# Mutating a minibinder against a Dendrobium TF-B3 protein

The target was a TF-B3 domain-containing protein from Dendrobium.

Target sequence: MNGEWVLVAEKMLQASDLNTNQNRLLLRRCDAQKRLLPLLRQSELEAVMNSNGGLNIEISTANCDKVFEVQFKHWGSSKGFIFNGRGWRNLRSHFKEMLTEGNILRFYRFRGDGEREEGRDRKLQMRMVVVPSSEMMKAADILVSFRRKRPSAISAG

Starting binder sequence: SDEEFAKRVKRFIRRAKKKLKKGLFSKKTKKIIIKIISAYIFILREIIYQSKEELKKTGGKDKEAKKILKEAKKTVKKLIKLRKELRKAL

In silico complex, binder last:
């Protein structure tokens, strides 16, 4: 992302992130504290830290026209930062096939976006990308290969 | 690089088609392959989006972005077709 889109959070999905009863994505604390919070206006920061409803963030992808409005908030007494709410539930449902353990979510914000510096009436906008981990891609290659040094079991048999 | 990723995915498609044709996938493996394909489509569509943005910025002059866009679109089409075949074979 040539200085236009900046990675602000990255999470390898864990079972708890996919649990429909918990309905939240737990962000890495370093991503939230070092990359997301510094982008916020004071009122937005107060919403994240102190508001019961958190800060509304728009998440988009290149994969559909929908924009998912998730809540970004500090989670209780020191457990970290989360994306949650109806928008997160809808996003998780929409991308159910690819939101699995071992895949990586990356969130990007546009660095040159003047909206964060102008007056009122902005919504923080992010792009989400789902990326298979290196391990998942290696497993995929193994699942489709016939073995590096020997053909499939059929050939060896 | 985006070009190396596209080549890797093309090799994956060719091998998966061959194994599917020979009946070498279990139902469980087919489901796993479908999920992997969906993730590949997702990231290729992001690559397509970024390539289009680069072409907009350069007035269509970025030859590498043009090449990447063309190859990524082709690859997504092949992945969608393969995913349909796998779903039918479940």

All structures and binding effects described here were computed, and none was measured.

## Helix 1 at target V144

The first candidate carried R15K, in the binder's first helix, where the arginine lay against target V144. The mutation was predicted to be roughly neutral, so the starting design remained the baseline. Lysine kept that contact, and binder I43 picked up target P132. Either long, positive side chain appeared to serve.

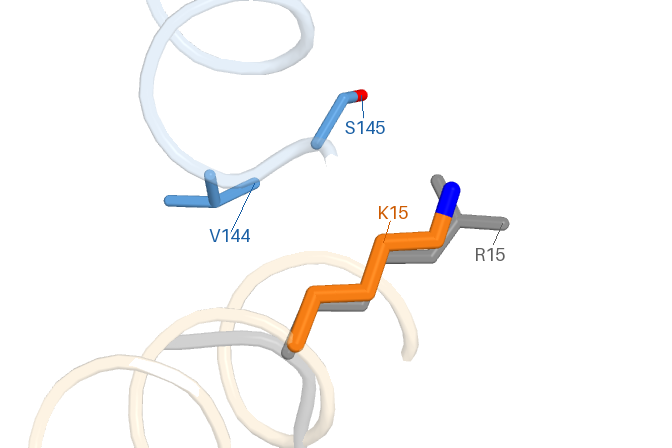
R15K beside target V144 and S145, with the old side chain gray, the new one orange and target residues blue. Here and below, any dashes link polar atoms that lie close in one sampled model; the text follows the consensus of the predictions, so the two can differ.

R15E put an acid in place of the same arginine. This was expected to reduce affinity. Glutamate still reached target V144, but binder Y40 lost target M137. Since lysine was tolerated, the charge reversal was the likely cause, perhaps because the target's acidic D141 lay on the same helix.

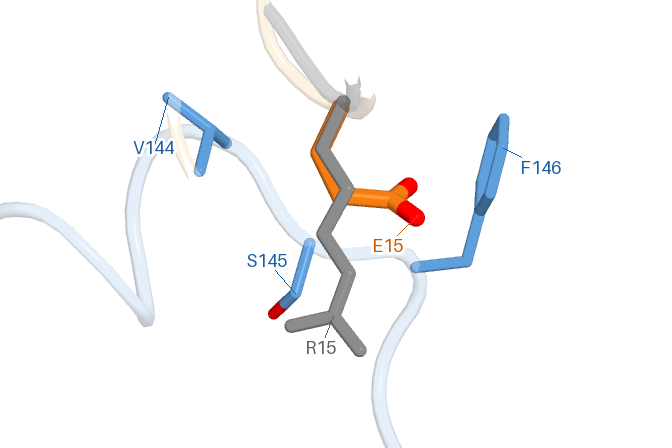
R15E with target V144, S145 and F146.

## The middle of helix 2

S38A + F42K + Q50I altered three binder residues. S38 hydrogen-bonded to target E97 and touched M98, while Q50 rested on target M1. F42 nestled among target T61, N63, F95, M98, M128, V129 and V130, with a backbone hydrogen bond to N63. The combination was predicted to be strongly deleterious, and no reliable binding mode emerged. Placing a charge in that largely hydrophobic pocket was a plausible cause, although the three effects could not be separated.

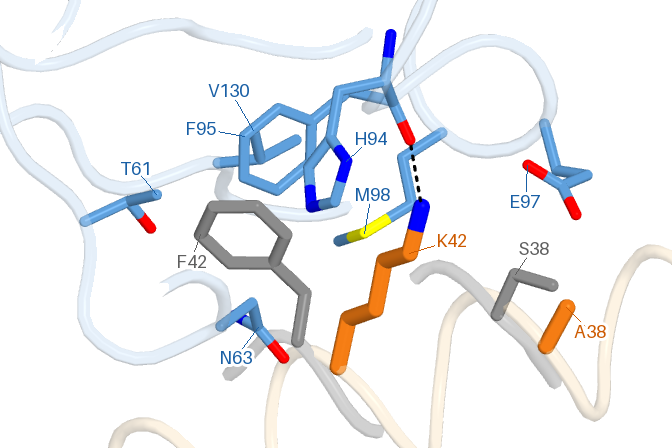
F42K and S38A near target T61, N63, F95, E97, M98 and V130.

K18G + F42V + Y49D changed the same phenylalanine, along with K18, which touched target F146, and Y49, which lay over target A62 and R127. A large drop in affinity was expected, and again the binder could not be placed with confidence. Valine may have been too small for the pocket, but the other two mutations also removed substantial side chains and could have shared the blame.

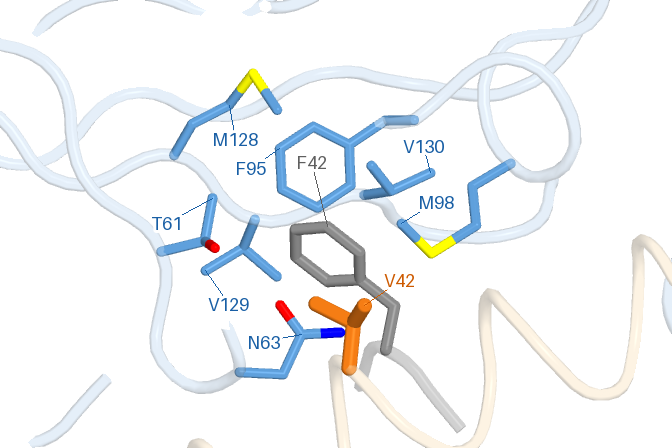
F42V among target T61, N63, F95, M98 and M128 to V130.

Y40T replaced a binder tyrosine that leaned on target P132 and M137. It was predicted to be deleterious. Threonine made no lasting contact with the target, and binder Y49 lost target A62. The short side chain probably could not span the gap that the ring had filled.

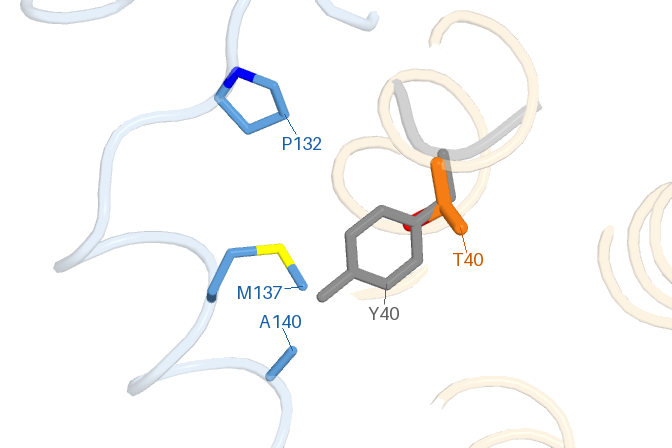
Y40T with target P132, M137 and A140.

## Around target L143 to F146

I33L changed a helix 2 residue that only grazed target V144. The mutation was expected to enhance affinity and became part of the baseline. Leucine settled against target L143. Branching farther from the backbone probably let it reach this hydrophobic neighbor, and leucine also tends to suit helices better than isoleucine.

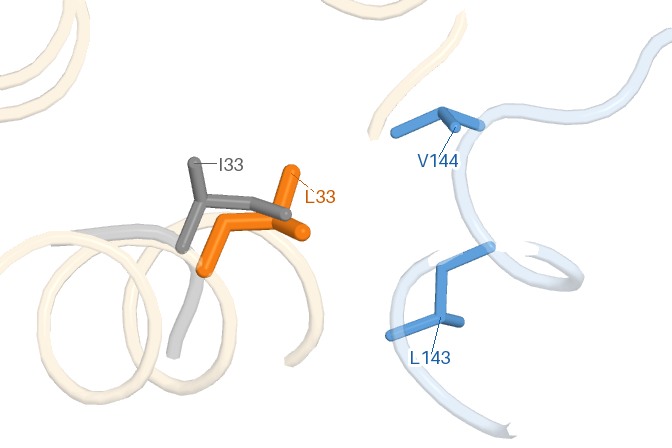
I33L beside target L143 and V144.

K19G removed a helix 1 side chain that hydrogen-bonded to the target backbone at L143 and S145 and lay along V144 and F146. Affinity was expected to fall. Glycine merely brushed target F146, and binder K18 lost that residue. New contacts from binder F25 to target V144 and F146, and from binder I36 to target M136, did not compensate. Lysine had probably capped the end of the target helix, where free carbonyls welcome a positive group.

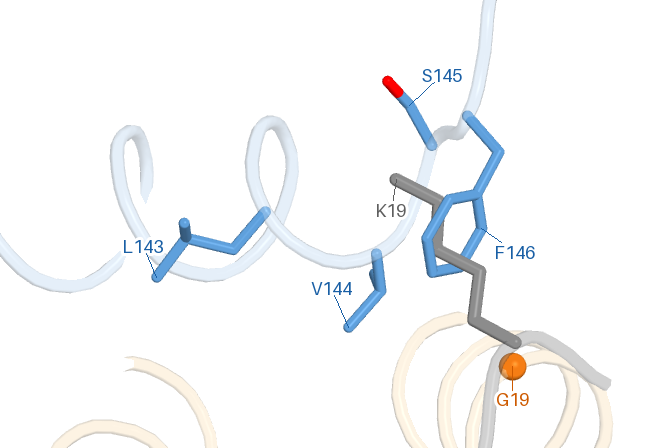
K19G with target L143 to F146.

K19N offered the same target backbone a shorter, uncharged amide instead of lysine. The prediction was strongly deleterious. Asparagine hydrogen-bonded to the backbone of target V144 but retained none of the original interactions. Binder F25 gained target V144, while binder K18 again lost target F146. Both replacements suggested a need for lysine's reach and charge, though the contacts did not explain why asparagine fared worse than glycine.

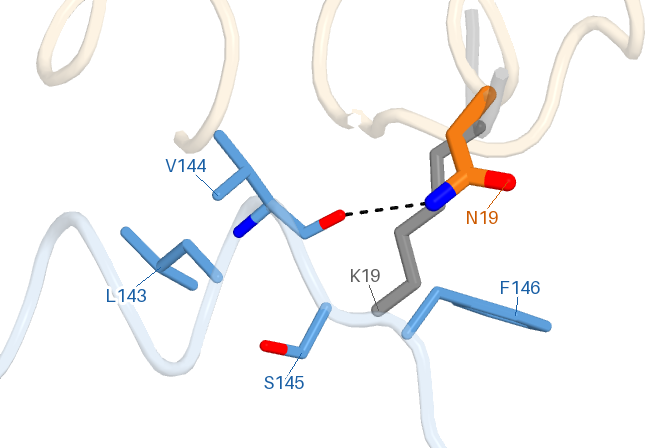
K19N with target L143 to F146.

## The target strand leading to P132

I43F enlarged a helix 2 residue that touched only target V131. This candidate was predicted to be beneficial and became the baseline. The ring covered target V129, V131 and P132. Binder A39 gave up target P132 for M136, which binder I36 also reached. A broad aromatic face likely fitted this nonpolar stretch better than isoleucine.

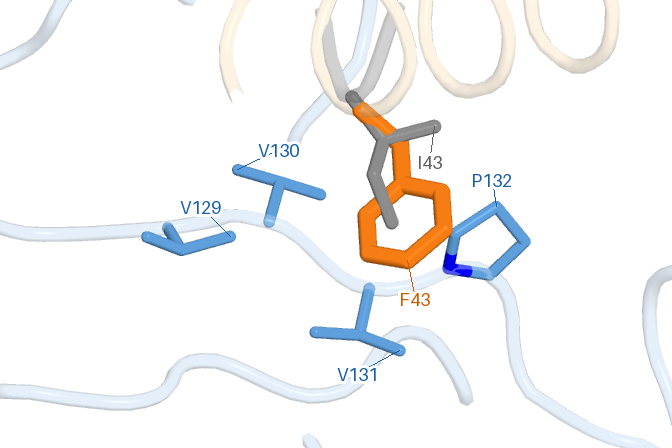
I43F against target V129 to P132.

F43Y added a hydroxyl to the ring lying on target V129, V131 and P132. Its predicted effect was about neutral, and phenylalanine stayed. Tyrosine preserved all three contacts, although binder K57 lost a salt bridge to target E4. The ring seemed to be what mattered, with the hydroxyl adding little.

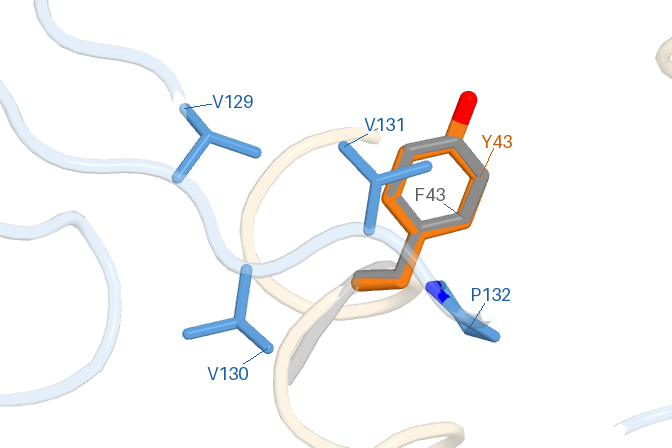
F43Y against target V129 to P132.

K18E + I36V + F43E replaced that ring together with binder K18, on target F146, and binder I36, on target M136 and A140. The trio was expected to reduce affinity sharply. E18 still touched target F146, but V36 held only target A140, and E43 only target V131. Among other shifts, binder A39 returned from target M136 to P132. Thinner hydrophobic packing and an acid on a nonpolar surface were likely costs, but no single mutation could be held responsible.

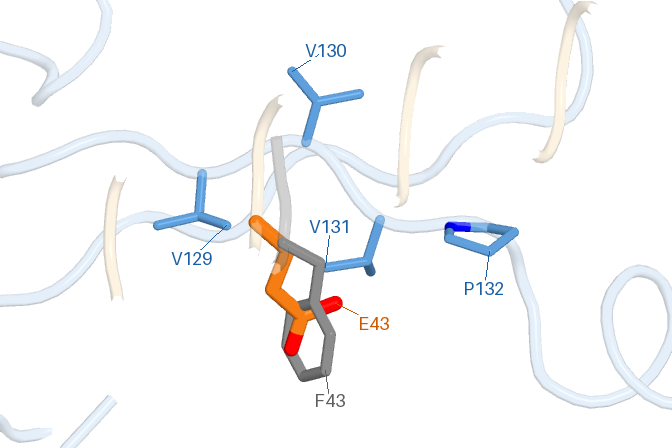
F43E with target V129 to P132.

## Polar residues along helices 1 and 2

R15K was tried on the updated baseline, where the arginine still touched target V144. Once more it was predicted to be essentially neutral and was not adopted. Lysine maintained the contact. The salt bridge between binder K57 and target E4 disappeared, as it had with F43Y, suggesting that it contributed little.

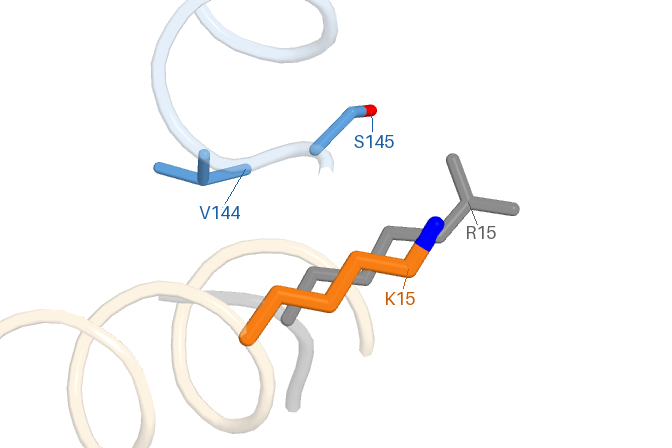
R15K beside target V144 and S145.

S38Q lengthened a binder residue that hydrogen-bonded to target E97 and fitted against E97 and M98. Reduced affinity was expected. Glutamine bonded to the backbone of target E97 but lost the close packing on both residues. This site probably favored a small side chain.

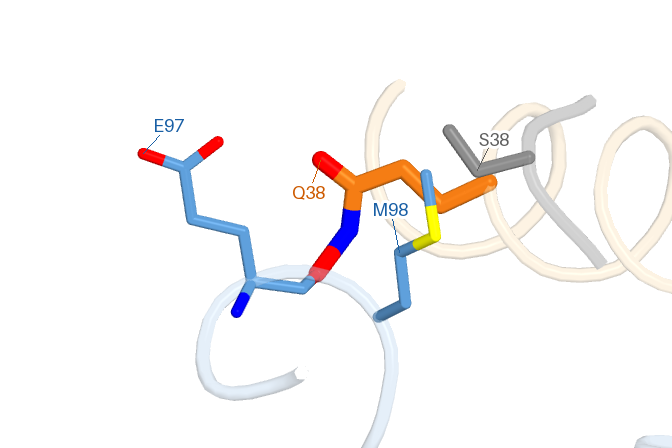
S38Q with target E97 and M98.

Y49I exchanged the binder ring over target A62 and R127 for a branched aliphatic group. The mutation was predicted to be deleterious. Isoleucine kept only target A62, and the loss was not offset by binder E46 touching target M1 or binder E53 pairing with target R127. An aromatic ring can lie flat against arginine, which may explain the preference for tyrosine.

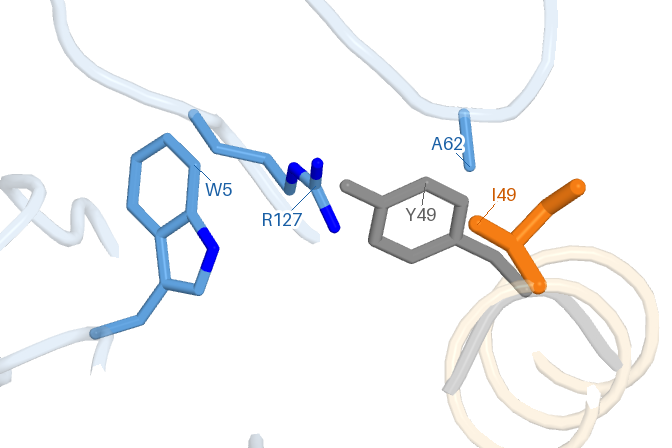
Y49I with target W5, A62 and R127.

## Facing the target helix from M136 to L143

A6I + T29Q + A39T changed one residue in helix 1 and two in helix 2. A6 had no persistent target contact, T29 scarcely reached target L143, and A39 touched target M136. Together they were expected to enhance affinity, and all three entered the baseline. I6 remained clear of the target, Q29 rested on target L143, and T39 met both target P132 and M136. Binder F5 also gained target P132, while binder S38 lost target M98 and binder K57 lost target E4. The larger residues at 29 and 39 may have filled gaps, but none of the mutations was tested alone.

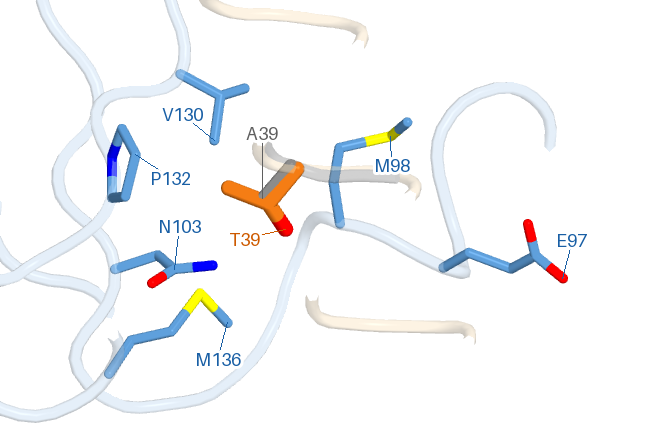
A39T near target E97, M98, V130, P132 and M136.

## What the predictions favored

The best design carried A6I + T29Q + I33L + A39T + I43F. It had a confidently modelled interface and was predicted to bind far better than the starting design.

Final binder sequence: SDEEFIKRVKRFIRRAKKKLKKGLFSKKQKKILIKIISTYIFFLREIIYQSKEELKKTGGKDKEAKKILKEAKKTVKKLIKLRKELRKAL

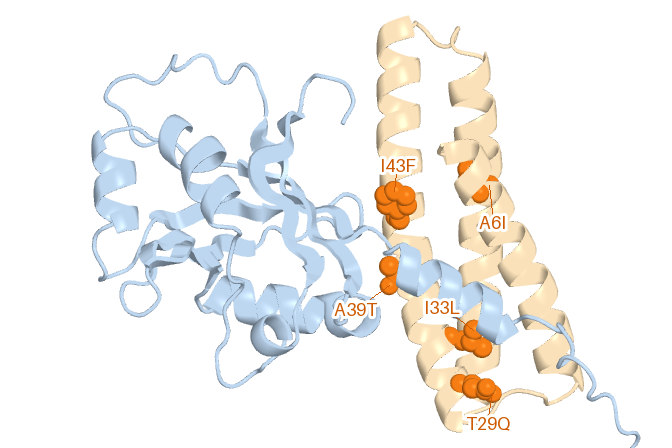
The final complex, with the target pale blue, the binder pale orange and side chains that differ from the start as orange spheres.

The predictions favored aromatic residues along binder helix 2: Y40 on target P132 and M137, F43 or Y43 on target V129, V131 and P132, and Y49 on target A62 and R127. Binder F42 made the most extensive contacts, in the pocket around target F95 and M98, and appeared worth keeping, although it was never mutated alone.

Near the end of the target's 136–144 helix, the models favored binder L33 against L143, binder K19 reaching the backbone, and arginine or lysine at binder position 15. A small serine suited binder position 38, beside target E97. The I6, Q29 and T39 combination was supported only as a set.

The predictions argued against an acid at binder position 15, short residues at 19, a bulkier one at 38, and losing the rings at 40 or 49. More tentatively, they disfavored charged residues at 42 and 43 and a smaller hydrophobic residue at 42.